# Tuning a nanobody against flagellin

The target is flagellin from Gammaproteobacteria.

Target sequence: MKINSSNTTTSLNTSFSKVKEQQEESMKRLVTGLKINSAKDDAAGLQIANRLGSQSSGIQVAMRNASDAYSLASVAEGALSGINDAAMRINELSLRAANASVSAADRDAIQQEILQLQDQVGDIQSNTTFAGQSIFTQSSNSQFQVGPNANTTIGLSFSSLDEQVDALNAIDVTTVAGAQAAITSTQEINESIGSMRGNIGAFQNRIESTISNLANTYEQTEAAKSRIEDTDFAKASADNVQASILGQVNTAIQSQANVSQGMALNLLN

Starting nanobody, numbered sequentially along the chain: QLQLVESGGGLVQAGGSMRLSCAASRNVGNFEVGWHRQAPGKQRELVAKIRNKFTDYADSVKGRFTISRDNTKNTVYLQMNSLKVEDTAVYYCAAEKRSTGETYWGQGTQVTVSS

Structure prediction before any mutation:
């Protein structure tokens, strides 16, 4: 019984030769790739690391700009809160002055306290500055670059507080009619200030999200840069190890070929 | 934008009276309005000021001058009684915006007190 031994032997020799050819080709690609790509990988890695470093630096500037924007908004919010508190106190005093049982002398005394609150509000408006610039004495529209790419901005607009402060300064509770008008006027002023505070709060929320996103992107960019730098060192070490392995494999391949030839001769007896 | 126009100045004998008017182009109820004067060779000095119904006067004019305002006419007045030769000066109306400290000035009116 002869089960295709001639075809089986030829098929095994062909398969063995194909495996050896594939192994040699893979080794050639590894050795050739390491020699050529080592110099190219060093230059490419440096270009990528430089680009990531430039991106990382831009993110840091953007985070600083966002932090400045948040600080500006916080200064503005603090000032508006102070004005709101003063206007609420003026409202309370106006309610007292509106009572029919309050004498004219008492209303004059209440108006004297209101004059002090009016001065406090004016001081807040005129003394509220950021980076040496007054925030509320004129209208402004600030654009903050909060990303590393051009035109990645978030805007914050302020109107002058002149209308609100002028309305507060016009309050006169020395008459009952004036006290009644002051109640309405202070309510309208507080609504206006509340709207401004709401806009600032929304801006602060956007800035907080932007800072968080920039911080995460910065961390990811630095991690990617570090991996490229560590890969360059690991690649140089791997080149040394792979050269050693390739030397050992070449020696083993020669020894294997000699043994295989001897085994084939023995089988032919 | 606020314009102030003074009127009422002129020549008056010592011991006499004169009333100055400061007409504002718009309501100045939320301003501190005052009269200043500048005598020949001297610095401009505050004479009287009014905020709401509350007034303040320089010591040299207390009891003789009265500042008042009529918000319906947008006008501030300075009633000057018992005038002295020393009161001779150019009198300026000024309105100070309390929120900013910004001051608007009129062109002035001459008051001359003769002996």
């Amino acid at each position: 019984m002869k089960i295709n031994s001639s075809n089986t032997t030829t098929s095994l020799n062909t398969s063995f030769s194909k495996v050896k050819e594939q192994q040699e080709e893979s080794m050639k690609r590894l050795v050739t790739g390491l020699k050529i790509n080592s110099a190219k990988d060093d230059a490419a890695g440096l270009q990528i690391a430089n680009r990531l470093g430039s991106q990382s630096s831009g993110i840091q500037v953007a985070m600083r700009n966002a932090s400045d924007a948040y600080s500006l908004a916080s200064v503005a919010e603090g000032a508006l809160s102070g004005i709101n508190d003063a206007a609420m106190r003026i409202n309370e005093l106006s309610l007292r002055a509106a009572n029919a049982s309050v004498s004219a002398a008492d209303r004059d005394a209440i108006q004297q306290e209101i004059l002090q609150l009016q001065d406090q509000v004016g001081d807040i408006q005129s003394n509220t500055t950021f980076a040496g610039q007054s925030i509320f004495t004129q209208s402004s529209n600030s654009q903050f670059q909060v990303g590393p790419n051009a035109n990645t901005t978030i805007g914050l607009s302020f109107s002058s507080l002149d209308e609100q402060v002028d309305a507060l300064n016009a309050i006169d509770v020395t008459t009952v009619a004036g006290a009644q008008a002051a109640i309405t006027s202070t309510q309208e002023i507080n609504e206006s200030i509340g709207s401004m505070r709401g806009n600032i709060g929304a801006f602060q929320n956007r800035i907080e999200s932007t800072i968080s996103n920039l911080a995460n992107t910065y961390e990811q960019t630095e991690a990617a840069k570090s991996r490229i730098e560590d890969t360059d060192f690991a690649k140089a070490s791997a080149d040394n190890v792979q050269a050693s392995i390739l030397g050992q494999v070449n020696t083993a391949i020669q020894s294997q070929a000699n043994v295989s030839q001897g085994m084939a001769l023995n089988l032919l007896n | 934008q606020l314009q102030l126009v003074e009127s009422g100045g002129g020549l008056v004998q010592a011991g006499g009276s004169m009333r100055l008017s400061c007409a504002a182009s718009r309501n100045v109820g939320n301003f501190e309005v005052g009269w200043h004067r500048q005598a020949p060779g001297k610095q401009r000095e505050l004479v009287a000021k009014i905020r709401n119904k509350f007034t303040d006067y320089a010591d040299s004019v207390k009891g003789r001058f009265t500042i008042s305002r009529d918000n319906t006419k947008n006008t501030v007045y300075l009633q000057m009684n018992s005038l002295k030769v020393e009161d001779t000066a150019v009198y300026y109306c000024a309105a100070e915006k309390r929120s900013t400290g910004e001051t608007y000035w009129g062109q002035g009116t001459q008051v001359t007190v003769s002996s």

All structures and binding outcomes here come from computation, not measurement.

## 1. F54K + K97E

Carrying F54K + K97E, the binder is predicted to attach less firmly than the starting design, our first reference. In the reference, the binder's F54, in CDR2, lies against target residues D108, Q111, Q112 and L115, while its K97, in CDR3, only grazes the target's D166. The mutant has no reliable pose, and neither substitution can be blamed alone. Both are dropped.

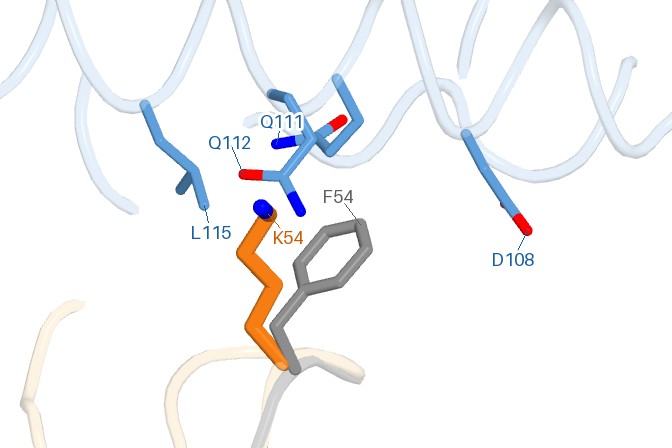
F54K overlaid on the reference pose near target D108, Q111, Q112 and L115, with the old side chain gray, the new one orange and target residues blue. Throughout, dashed lines are the polar contacts of just the one model drawn; only those that persist from model to model count as bonds in the text.

## 2. F54L

Built from the same reference, the F54L mutant is the weaker predicted binder. It cannot be placed with confidence, so its contacts are unknown. Leucine is still hydrophobic, which suggests that the target's helix from D108 to L115 prefers the broad, flat face of an aromatic ring. F54 stays.

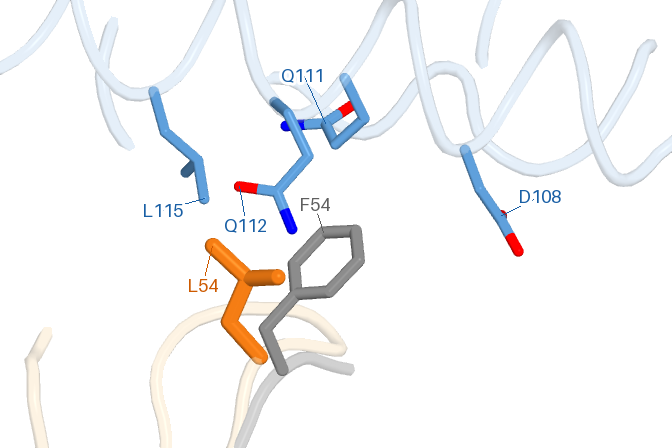
F54L overlaid on the reference pose, with target D108, Q111, Q112 and L115.

## 3. S99D

For predicted binding, S99D is detrimental. The original CDR3 serine rests against the target's V165, whereas the mutant finds no convincing pose. The target's D162 and D166 lie nearby, so an added negative charge is plausibly repelled. The reference is unchanged.

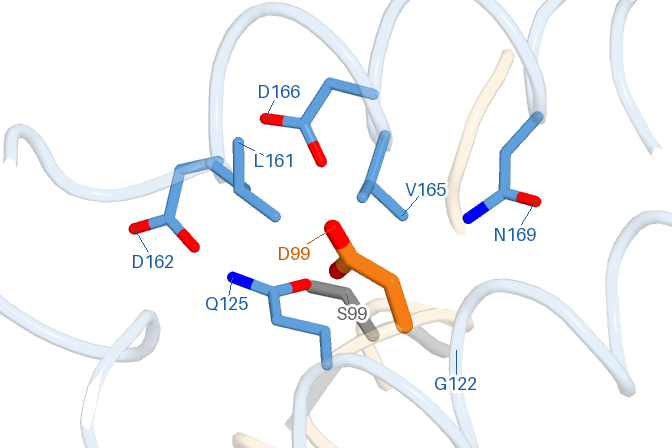
S99D overlaid on the reference pose, among target residues including D162, V165 and D166.

## 4. G29S

In this binder, G29S boosts computed binding. The CDR1 glycine just brushes the target's N169, and the serine makes no lasting target contact, so the contacts do not explain the gain. This mutant becomes the reference.

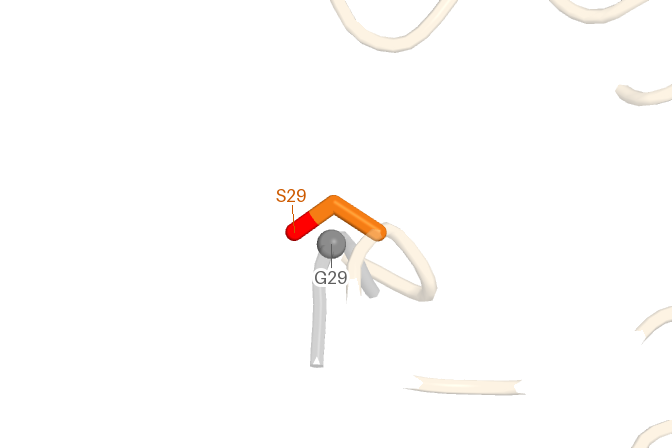
G29S, with no target residue close enough to draw.

## 5. R98S

Predicted binding after R98S: reduced. The binder's R98, in CDR3, forms a salt bridge with the target's D119, and serine replaces it with a hydrogen bond. Its neighbours suffer too: K97 loses a salt bridge to target D166, and S99 loses contact with target V165. The arginine may therefore help position the whole loop, and it is retained.

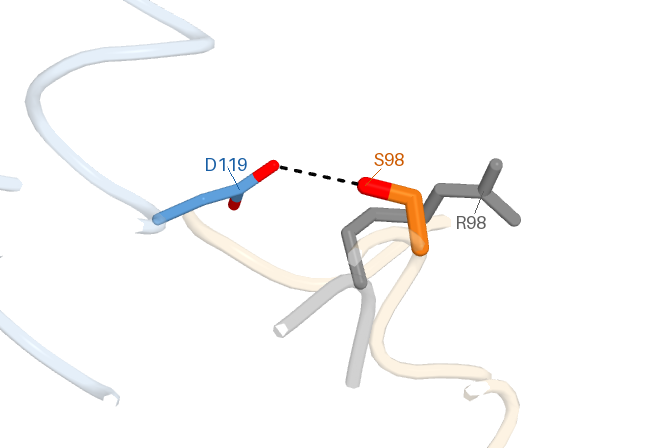
R98S beside target D119, with the old binder overlaid on the new pose.

## 6. R98Q

With R98Q, the binder is expected to hold flagellin less firmly than the reference does. Glutamine is longer than serine and also polar, but it has no charge to reproduce the salt bridge with target D119. That is a likely cause, although there is no dependable pose to inspect. The substitution is dropped.

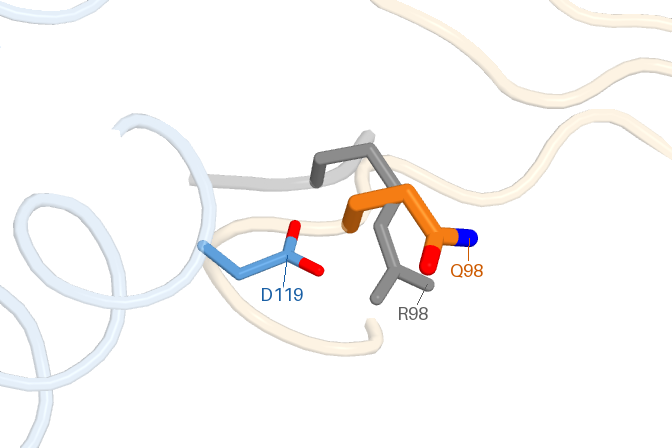
R98Q overlaid on the reference pose, beside target D119.

## 7. R98K

Made from the G29S reference, the R98K mutant is modelled as the weaker binder. Lysine keeps the positive charge, yet it only skims the target's D119 and G122, and the salt bridge is gone. Charge alone seems insufficient: arginine's longer reach and flat guanidinium group probably matter as well. R98 stays.

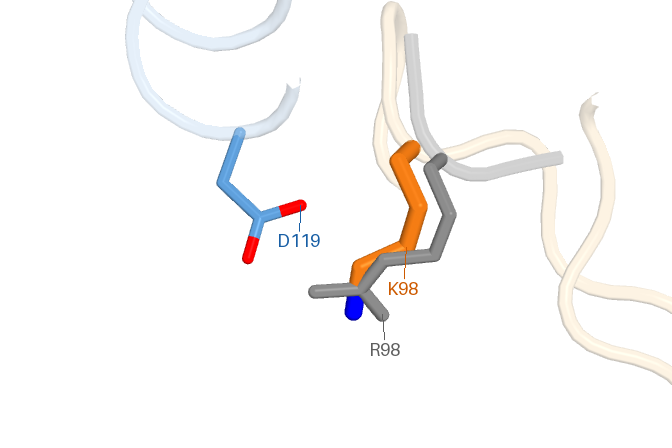
R98K beside target D119.

## 8. R51W

R51W is strongly detrimental to predicted binding. In the reference, this CDR2 arginine leans on the target's L115, hydrogen-bonds to that residue's backbone and forms a salt bridge with target D119. The mutant yields no trustworthy pose. A rigid, uncharged indole presumably cannot supply the same mix of packing and polar pairing, and R51 is kept.

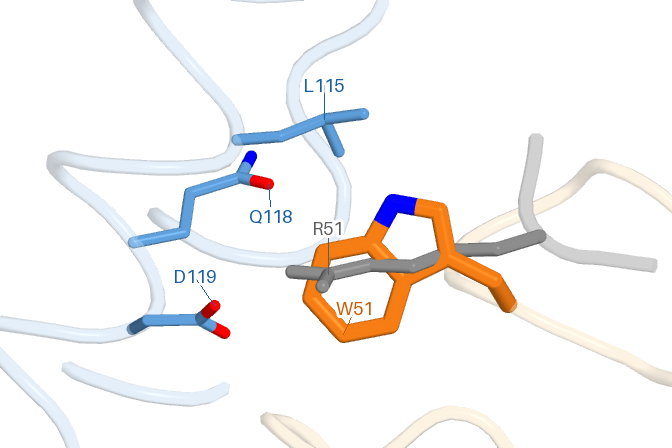
R51W with target L115, Q118 and D119.

## 9. N30P

N30P strengthens modelled binding. The CDR1 asparagine contacts the target's N169, while proline nestles against D166, N169 and A170. The binder's CDR3 contacts change too: K97 switches its salt bridge from target D166 to D162, and S99 gains a backbone hydrogen bond with target S126.

Proline's compact ring may fit this patch while also restricting the loop's flexibility. The new reference carries G29S + N30P.

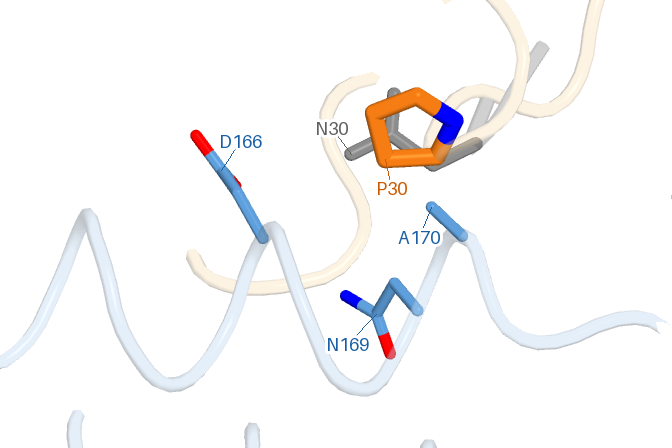
N30P with target D166, N169 and A170.

## 10. R98L

Expected binding after R98L: weaker. Leucine gives up the salt bridge to target D119 and settles against target N169 instead. The binder's P30 loses its contacts with N169 and A170, although its K97 regains the salt bridge to target D166. The new interactions apparently do not make up for the lost ones, and the reference stands.

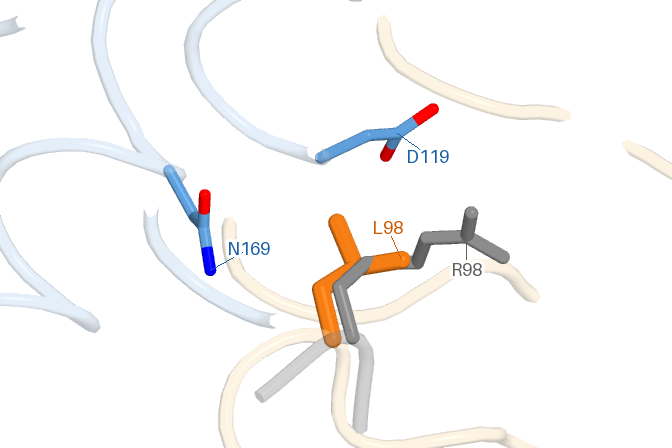
R98L with target D119 and N169.

## 11. K97R + S99R

Carrying K97R + S99R, the binder is predicted to attach more firmly. At binder position 97, the salt bridge moves from target D162 to D166. At position 99, arginine keeps the backbone hydrogen bond with target S126, lies along D119, G122 and D123, and adds salt bridges to D119 and D123.

Extra positive charge plausibly suits this acidic surface, consistent with the setback from S99D. Neither substitution is tested alone, so the credit belongs to the pair. Both join the reference.

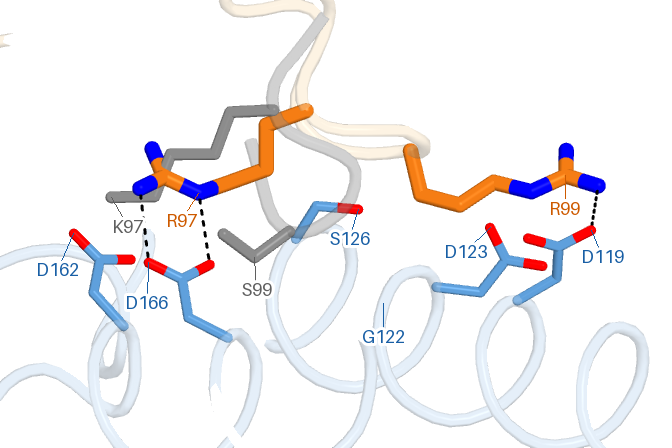
K97R + S99R with target D119, G122, D123, S126, D162 and D166, the old binder overlaid on the new pose.

## 12. K53I

Built from this updated reference, the K53I mutant is a far weaker predicted binder. The CDR2 lysine sits against the target's D108 and T174 and forms a salt bridge with D108. No reliable pose emerges with isoleucine, which is shorter, branched and uncharged. Losing the charge pair is a reasonable explanation, though shape may contribute. K53 stays.

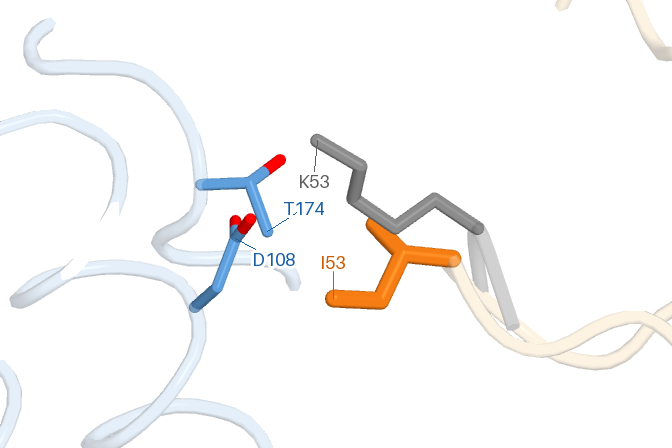
K53I with target D108 and T174.

## 13. P30Y

For computed binding, P30Y is highly detrimental. Tyrosine touches the same target residues as proline, D166, N169 and A170, so the contact changes lie elsewhere. The binder's S29 loses a contact it has by now made with target A170. Its R99 loses both packing and a salt bridge at target D119, instead meeting Q125 and pairing with D162.

A bulkier side chain on a freer backbone may shift how the binder sits. P30 is retained.

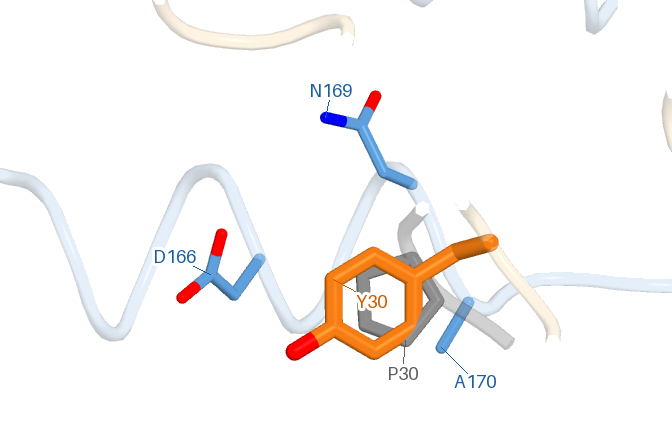
P30Y with target D166, N169 and A170.

## 14. F54K

On its own, F54K sharply reduces predicted binding. The reference's phenylalanine covers target D108, Q111, Q112 and L115, while the mutant cannot be confidently placed. Lysine might look like a good partner for D108, but together with F54L, this result suggests that the position depends on aromatic packing. The substitution is dropped.

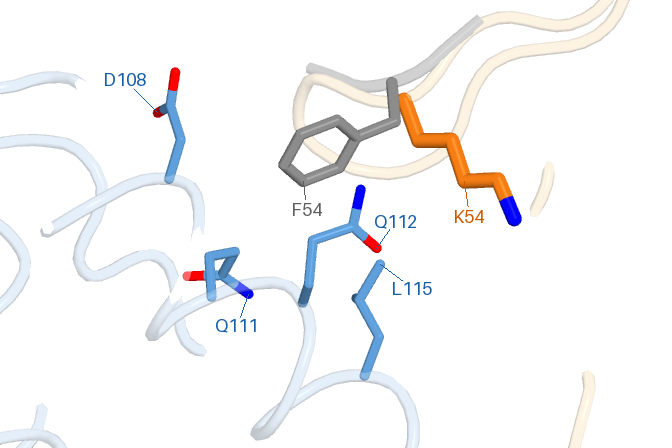
F54K overlaid on the reference pose, with target D108, Q111, Q112 and L115.

## What flagellin wants from a binder

The best design carries G29S + N30P + K97R + S99R. It is predicted to bind far better than the starting nanobody, and its interface is modelled with confidence.

Final sequence: QLQLVESGGGLVQAGGSMRLSCAASRNVSPFEVGWHRQAPGKQRELVAKIRNKFTDYADSVKGRFTISRDNTKNTVYLQMNSLKVEDTAVYYCAAERRRTGETYWGQGTQVTVSS

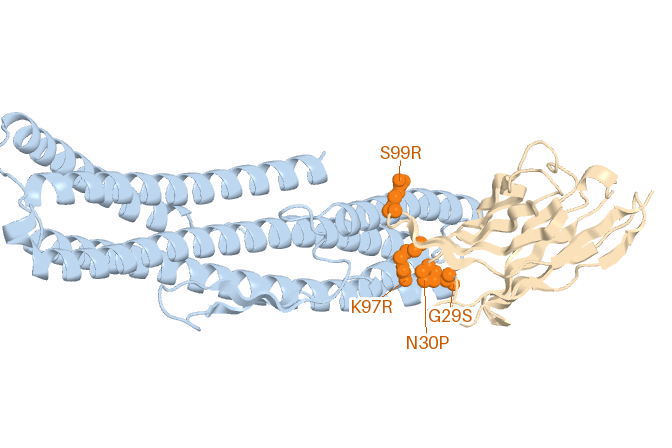
The final complex, with flagellin pale blue, the binder pale orange and the side chains that differ from the start as orange spheres.

The predictions favor positive side chains aimed at the aspartates of this largely helical site. In CDR2, the binder's R51 pairs with target D119 and its K53 with D108. In CDR3, its R97 pairs with target D166, R98 with D119, and R99 with D119 and D123. At position 98, arginine outperforms every alternative tried, including lysine.

They also favor particular shapes: phenylalanine at binder position 54, against the target's D108 to L115 stretch, and proline at 30, against target D166, N169 and A170. Serine is preferred to glycine at 29, for reasons that remain unclear.

The changes to avoid, on these predictions, are hydrophobic replacements for the binder's R51, K53 or R98, an aspartate at 99, a bulky tyrosine at 30, and trading the ring at 54 for leucine or lysine. Even on an acidic target, positive charge appears to help only where the side chain also fits.